Target, the replication termination protein of Bacillus vallismortis: MKEEKRSSTGFLVKQRAFLKLYMITMTEQERLYGLKLLEVLRSEFKEIGFKPNHTEVYRSLHELLDDGILKQIKVKKEGAKLQEVVLYQFKDYEAAKLYKKQLKVELDRCKKLIEKALSDNF

Starting antibody Fv: VH: QVQLVQSGAEVKKPGASVKVSCKAFGYTFTDSLIHWVRQAPGQGLEWVGWILVGHGVIKYAQKFQGRVTMTRDTSISTAYMELSRLRSDDTAVYYCARIRVGNPYFPMDVWGQGTMVTVSS VL: DIQMTQSPSSVSASVGDRVTIACRASQDITNLLNWYQQRPGKAPQLLIYAASNLHSGVPSRFSGSGSGTDFTLTINSLQPEDFATYYCQQSDLDGPTFGGGTKLEIK

The two are predicted to dock like this:
């Protein structure tokens, strides 16, 4: 049974879409590591009070994997023990760029909405 | 100038080990992934493995698992490949080649000059 | 393992000719396909990355195309320095693989 996707034409950008943007950028910077992902995202938004939960973070990552934007690679850490870690790479970087381009349009609209509210009411 | 400079030719007997070095110049060594690629005489290119220099993360081709060790020394901007239990079909030129960290297309844009390793009794 | 099949294995051509070299992947690799040139006795050099992007300093007579499983390298108006062996390479870090090579020889 297929679930219907919710429309993204609502008032603000959905949290998962926002998190996927950051995961794409982190992959560009090669900072995306499985267990550290939540820690890095929380550090990124600490000063503005945004605290993404574990479920949203990993569901966002799974969407990027399922959509074929990212893939994971099992690799080994150099050292005394053969520690297996996960490295994320782009499977389809053109799709990643397109996603960011489309999301930027939505983010620009949301910015204008927030700026209008602040200007009109404060 | 960006370049990779490799150690000199080696002649080894079967059962020995060889360690090839690859020194980086003209860029920040920790901003790279170093591939090792070999080419037997008259043959094509064969991937051996890579090391992601800044993180110390490695991947080996399955054919070389258990016989190859890739390391680096960031203080002297040098990557190493060690191949053990050598046999005659390991005779090849061994190249190091880099990928810049954050390039999503993973091109090997700079190659070392190659190191000839000859394995003969 | 992603197998890369190059064709032809060799080609004879004259200066000024147009040459096309094919590369086929055993599964979809999107545009993660690079081309290298290797002159005799030299290390390989990057020509094209991501199927169609010319590497810095590569002459415009080289071009690449394709996506998915089928890729081509085209050399227009062949020059004497172009007689070399050409390799395609799928660049997935989970195990990059090379084609068998295409030797371009002077006719």
């Amino acid at each position: 049974m297929k679930e219907e996707k919710r429309s993204s034409t609502g008032f603000l950008v959905k949290q998962r879409a926002f998190l996927k943007l950051y995961m794409i950028t982190m992959t560009e910077q090669e900072r995306l590591y499985g267990l550290k992902l939540l820690e890095v995202l929380r550090s990124e938004f600490k000063e503005i009070g945004f605290k993404p939960n574990h479920t949203e973070v990993y569901r966002s990552l799974h969407e990027l994997l399922d959509d074929g934007i990212l893939k994971q690679i099992k690799v080994k850490k150099e050292g005394a023990k053969l520690q297996e870690v996960v490295l994320y790479q782009f499977k389809d970087y053109e799709a990643a760029k397109l996603y960011k381009k489309q999301l930027k349009v939505e983010l620009d609209r949301c910015k204008k909405l927030i700026e209008k509210a602040l200007s009109d009411n404060f | 100038q960006v370049q990779l400079v490799q150690s000199g030719a080696e002649v080894k007997k079967p059962g020995a080990s060889v360690k090839v070095s690859c020194k980086a110049f003209g860029y920040t060594f920790t901003d790279s992934l170093i591939h090792w690629v070999r080419q037997a005489p008259g043959q094509g290119l064969e991937w051996v493995g890579w090391i992601l220099v800044g993180h110390g993360v490695i991947k080996y081709a399955q054919k070389f698992q258990g016989r190859v060790t890739m390391t680096r020394d960031t203080s002297i901007s040098t990557a190493y490949m060690e191949l053990s239990r050598l046999r005659s079909d390991d005779t090849a030129v061994y190249y190091c080649a880099r990928i810049r960290v954050g390039n999503p297309y993973f091109p090997m844009d700079v190659w070392g000059q190659g190191t000839m390793v000859t394995v003969s009794s | 393992d992603i197998q890369m099949t190059q064709s032809p294995s060799s080609v004879s051509a004259s200066v000024g000719d147009r040459v096309t070299i094919a590369c086929r992947a055993s599964q979809d690799i999107t545009n993660l396909l690079n081309w290298y040139q290797q002159r005799p006795g030299k290390a390989p050099q990057l020509l094209i990355y991501a199927a169609s992007n010319l590497h810095s300093g590569v002459p415009s007579r080289f071009s690449g195309s394709g996506s998915g499983t089928d890729f081509t390298l085209t050399i227009n108006s062949l020059q004497p320095e172009d007689f070399a062996t050409y390799y395609c390479q799928q660049s997935d870090l989970d195990g990059p693989t090379f084609g068998g090579g295409t030797k371009l020889e002077i006719k």

The site centres on the target's strand from Lys71 to Lys77. CDR-H2 pairs with the backbone at Lys76 and the adjoining Glu78, CDR-H3 reaches Glu30 and Tyr93, and the VL loops meet Lys71 and the stretch from Gln89 to Glu94. Binder residues are always labelled VH or VL, and unlabelled residues belong to the target. Numbering is sequential along each chain. All structures and binding effects here are computed predictions, not experimental findings.

## Candidate 1: VL L32A and D92L

Together, VL L32A and D92L appear to impair predicted binding. VL Leu92 still lies against Lys71 but cannot make the aspartate's salt bridge to it or its hydrogen bond to Gln89. VL Ala32 gives up a faint contact with Phe90 and Lys91. The lost polar bonds are a likely cost, though the two mutations are not separated.

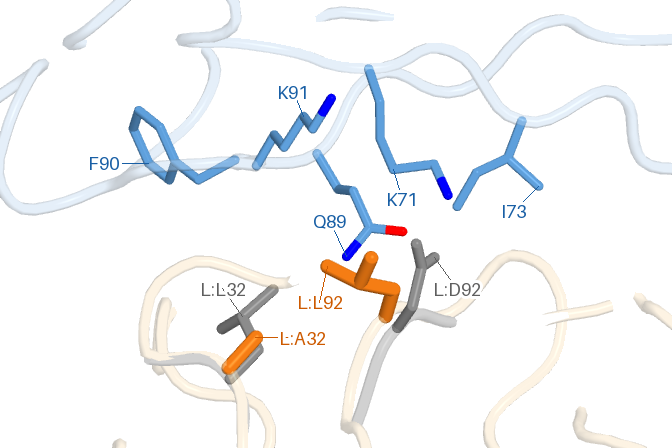
VL D92L and L32A near Lys71, Gln89 and Lys91, with old side chains gray, new ones orange and target residues blue. Only one of the repeated predictions is pictured each time, with dashes for its possible hydrogen bonds; a bond that most other predictions lack is treated as absent in the text.

## Candidate 2: VH H55R

In terms of predicted binding, VH H55R makes the binder slightly inferior to the starting design. Arginine keeps the histidine's contacts with Tyr33 and Lys77, and hydrogen-bonds to Tyr33 and the Glu30 backbone. It also brings a positive charge up against Arg31, and that repulsion may outweigh the bonds.

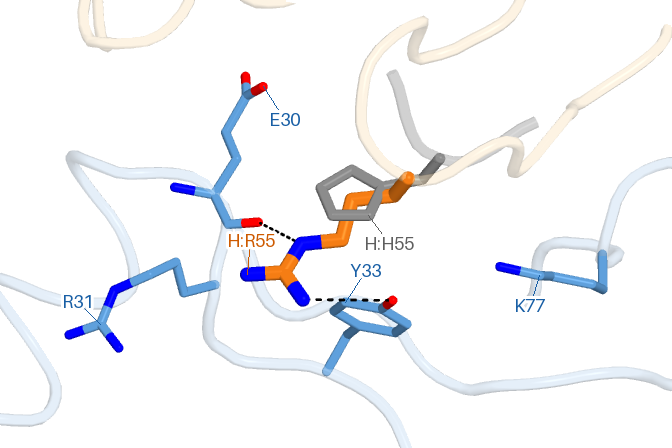
VH H55R with Glu30, Arg31, Tyr33 and Lys77.

## Candidate 3: VH G56D

Once VH G56D is in the sequence, affinity is expected to be far lower. The glycine's backbone hydrogen bond with Glu78 disappears, the aspartate rests on Lys77, and the binder shifts. Neighbouring hydrogen bonds to Lys74, Lys76 and Lys77 go too, suggesting that aspartate here upsets the alignment of CDR-H2 along the strand.

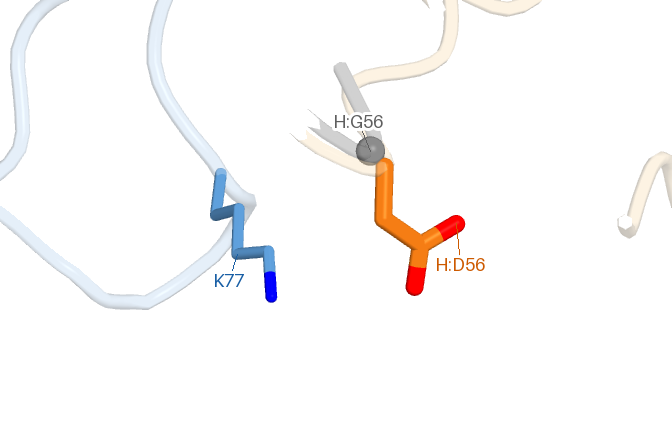
VH G56D beside Lys77, with the old binder laid onto the new pose.

## Candidate 4: VH L33Y, I58T and P104G

VH L33Y, I58T and P104G appear to improve modelled binding slightly, and all three are carried forward. Where leucine had no lasting contact, VH Tyr33 reaches Glu30 and Gln89 with hydrogen bonds. VH Thr58 keeps the backbone pairing with Lys76 and trades packing for another hydrogen bond. VH Gly104 loses most of the proline's contact with Phe90 and Tyr93. The new bonds may outweigh that loss, but no single mutation can be credited.

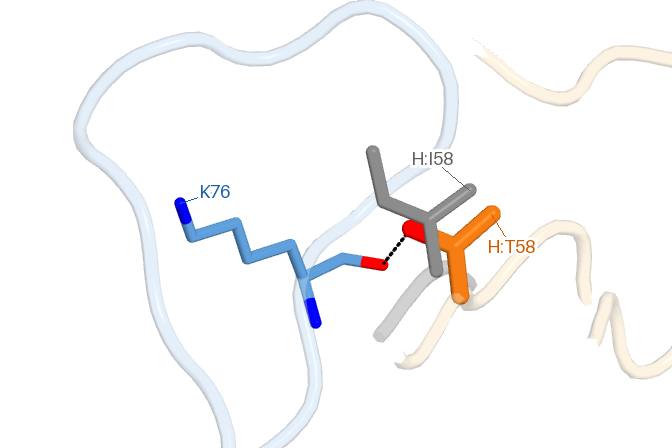
VH I58T beside Lys76.

## Candidate 5: VH G56Q

For computed binding, VH G56Q leaves the binder on par with the best design so far, and it is not kept. Glutamine preserves the backbone bond with Glu78 and leans against that residue. Glycine therefore seems dispensable, and the earlier loss may be particular to aspartate, although the surrounding sequence now differs.

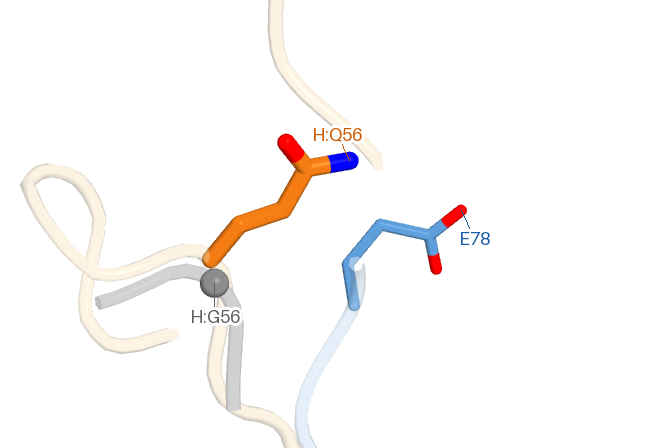
VH G56Q beside Glu78.

## Candidate 6: VH L52M

With VH L52M in place, predicted affinity is essentially unchanged. Methionine sits against Glu30 as leucine does, so either hydrophobic side chain seems to fill the space. VH Leu52 stays.

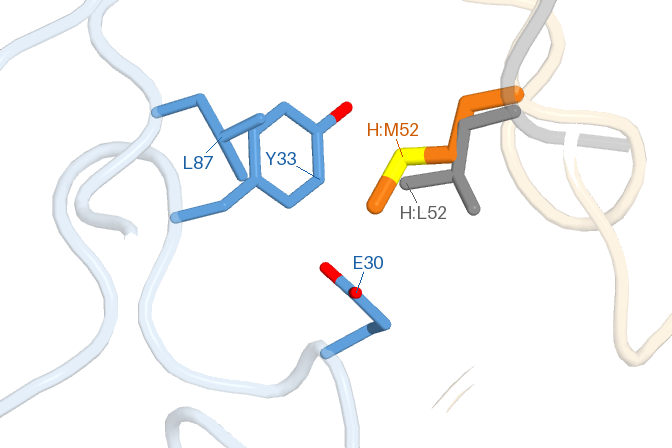
VH L52M with Glu30, Tyr33 and Leu87.

## Candidate 7: VL T30I

VL T30I appears to strengthen predicted binding slightly and is kept. Threonine only grazes Lys91 and Asp92, whereas isoleucine settles against Asp92. The larger side chain probably covers this loop better, enough to offset a lost hydrogen bond between VL Asn31 and Glu94.

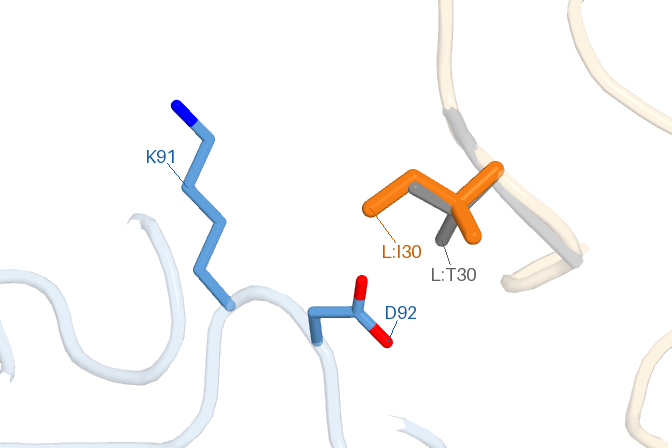
VL T30I with Lys91 and Asp92.

## Candidate 8: VL L32N

In terms of modelled binding, VL L32N makes the binder superior to the best design so far, which it replaces. Leucine merely brushes Lys91, while asparagine hydrogen-bonds to its backbone. A small amide plausibly suits this spot because it can satisfy a polar backbone group that a hydrocarbon cannot.

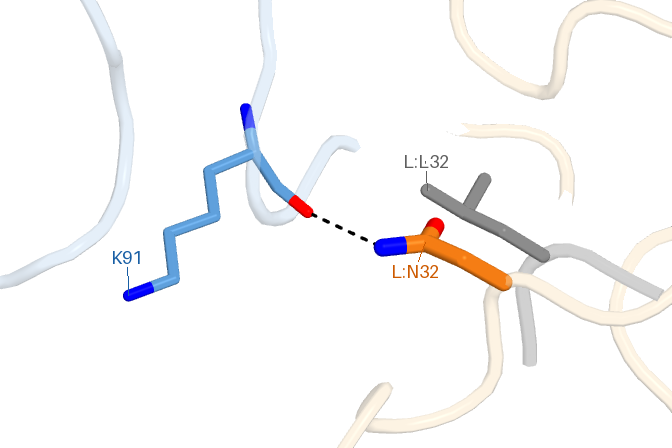
VL L32N beside Lys91.

## Candidate 9: VL I30Y

Once VL I30Y is introduced, affinity is expected to stay about the same. Isoleucine by now touches both Lys91 and Asp92, and tyrosine covers the same pair. The ring seems to add little, and VL Ile30 remains.

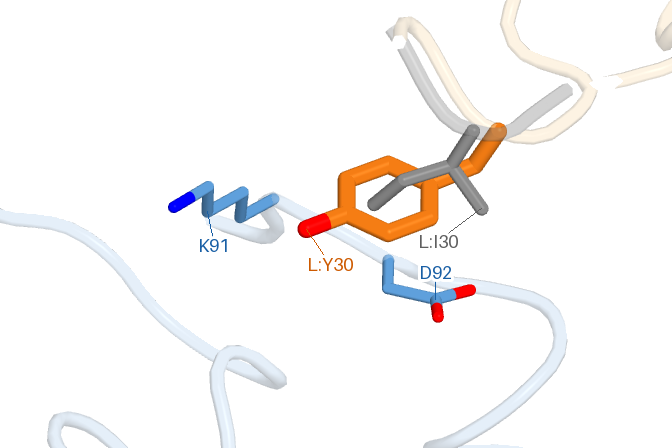
VL I30Y with Lys91 and Asp92.

## Candidate 10: VH Y33S and H55R

VH Y33S with H55R appears to weaken computed binding. VH Ser33 falls short of the target, losing the tyrosine's hydrogen bonds to Glu30 and Gln89. VH Arg55 again approaches the like-charged Arg31 and lacks the histidine's bond to the Glu30 backbone. Either change could contribute, and neither is kept.

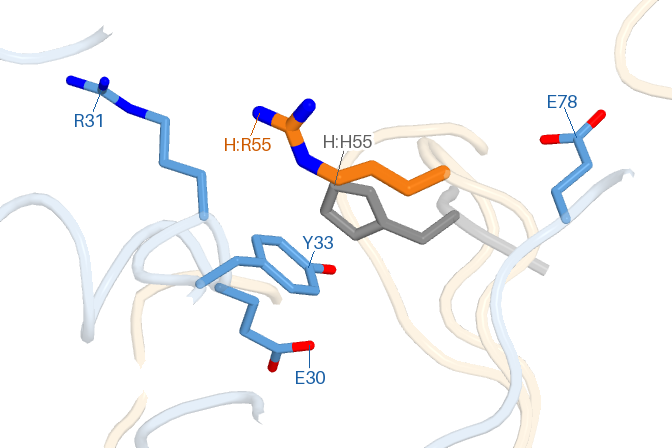
VH H55R with Glu30, Arg31, Tyr33 and Glu78.

## Candidate 11: VH H55V and VL D92Y

For predicted binding, VH H55V with VL D92Y leaves the binder far inferior to the best design so far. VH Val55 loses the hydrogen bond to Glu30 and hardly reaches Tyr33. VL Tyr92 lies against Lys91 and makes a backbone hydrogen bond to Lys71, but the salt bridge is gone, as is the one from VL Asp94. Loosening two regions at once may explain the size of the drop.

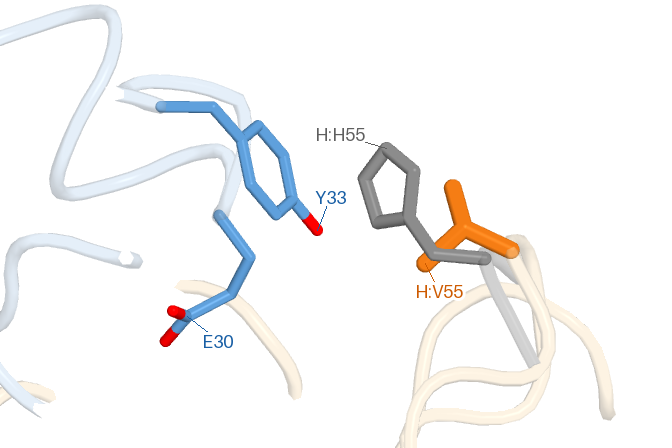
VH H55V with Glu30 and Tyr33.

## Candidate 12: VH V57F and G102R

With VH V57F and G102R in the sequence, modelled affinity is slightly higher, and both are carried forward. VH Phe57 keeps the valine's contacts with Tyr33, Val75 and Lys77 and exchanges Lys76 for Val85, a largely hydrophobic patch that should suit a ring. VH Arg102 retains the backbone pairing with Glu28 and adds a bond from its backbone to Glu30. Their separate contributions are unknown.

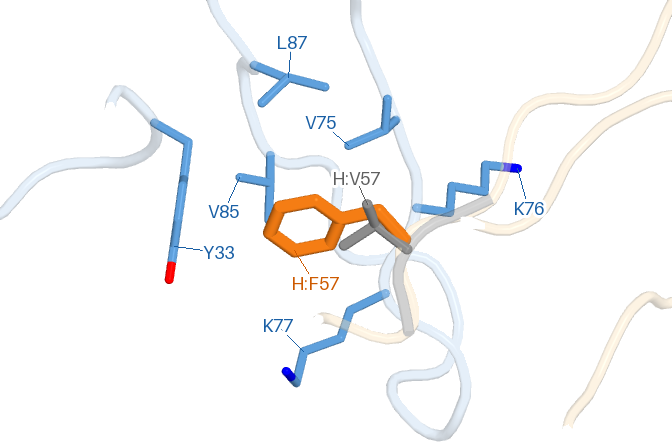
VH V57F with Tyr33, Val75, Lys77 and Val85.

## Candidate 13: VH H55Y, VH T58K and VL D92R

VH H55Y, VH T58K and VL D92R together appear to impair predicted binding. VH Tyr55 still touches Glu30 and Tyr33 but loses the hydrogen bonds to Glu30 and Lys77. VH Lys58 keeps the backbone pairing with Lys76, without the threonine's extra bond. VL Arg92 gives up the Lys71 salt bridge and puts positive charge near Lys91. Lost bonds and repulsion are both plausible causes.

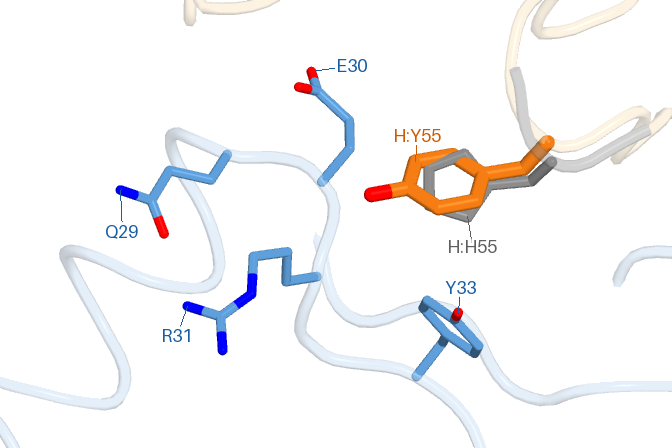
VH H55Y with Gln29, Glu30, Arg31 and Tyr33.

## Candidate 14: VH T58I, VH R102G and VL I30T

In computed binding, VH T58I, VH R102G and VL I30T put the binder level with the best design so far, which stays as it is. VH Ile58 and VH Gly102 preserve the backbone pairings with Lys76 and Glu28, so these side chains may matter little. VL Thr30 loosens the contact with Lys91 and Asp92, but any small cost does not show in this combination.

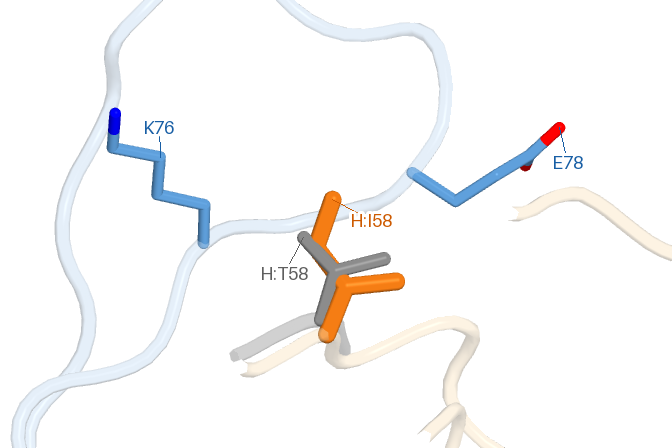
VH T58I with Lys76 and Glu78.

## Candidate 15: VH F106K

Once VH F106K is present, affinity is predicted to be much the same. Lysine swaps the phenylalanine's contact with Gln89 for a salt bridge to Glu30, while VH His55 and VH Arg102 each lose some contact with that glutamate. The changes may cancel, and VH Phe106 stays.

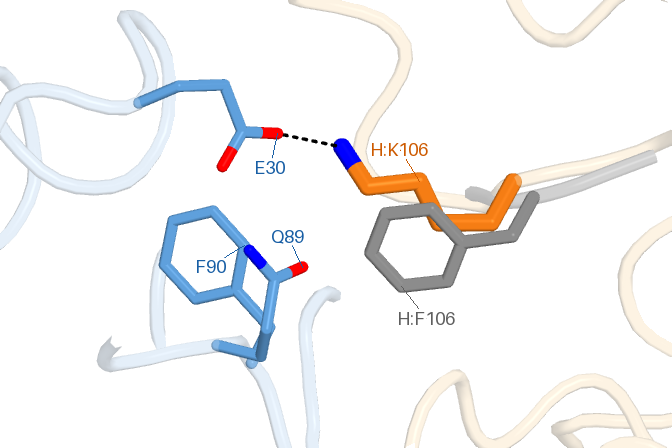
VH F106K with Glu30, Gln89 and Phe90.

## Candidate 16: VH I51G

VH I51G appears to have no real effect on modelled binding and is not kept. Neither isoleucine nor glycine makes a lasting contact with the target here, which fits the outcome.

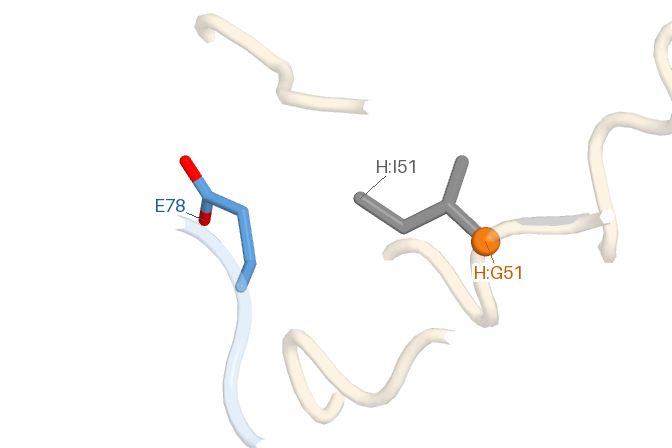
VH I51G with Glu78.

## The best design and what the target favors

Candidate 12 is the best overall, with predicted binding far better than the start. It carries VH L33Y, V57F, I58T, G102R and P104G, plus VL T30I and L32N.

Final sequence: VH: QVQLVQSGAEVKKPGASVKVSCKAFGYTFTDSYIHWVRQAPGQGLEWVGWILVGHGFTKYAQKFQGRVTMTRDTSISTAYMELSRLRSDDTAVYYCARIRVRNGYFPMDVWGQGTMVTVSS VL: DIQMTQSPSSVSASVGDRVTIACRASQDIINNLNWYQQRPGKAPQLLIYAASNLHSGVPSRFSGSGSGTDFTLTINSLQPEDFATYYCQQSDLDGPTFGGGTKLEIK

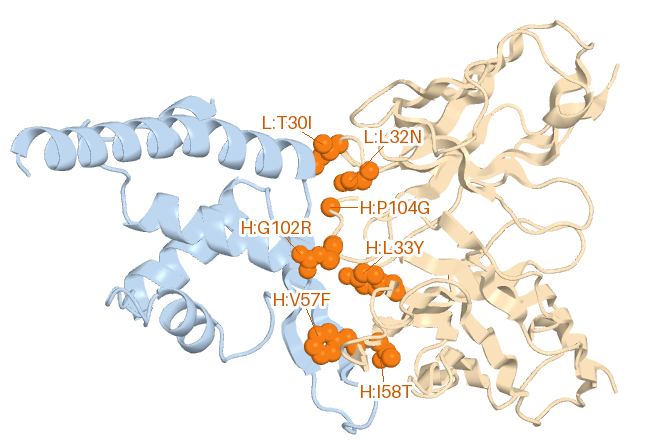
The whole final complex, with the target pale blue, the binder pale orange and side chains that differ from the start as orange spheres.

The predictions favor a CDR-H2 whose backbone stays paired with Lys76 and Glu78, with VH Trp50 and a hydrophobic VH residue 57 covering Val75. Around Glu30 they favor side chains that both pack and hydrogen-bond, namely VH His55 and probably VH Tyr33. By the Lys91 loop, single mutations support VL Asn32 for its bond to the backbone and, more modestly, isoleucine or tyrosine at VL 30. Acidic VL Asp92 and VL Asp94 complement Lys71, although VL Asp92 is only replaced alongside other mutations and VL Asp94 is never varied.

VH 51, 52, 58, 102 and 106 seem to allow some variety. The predictions argue against aspartate at VH 56, arginine at VH 55 next to Arg31, and combinations that remove VH Tyr33, VH His55 or the negative charge at VL 92.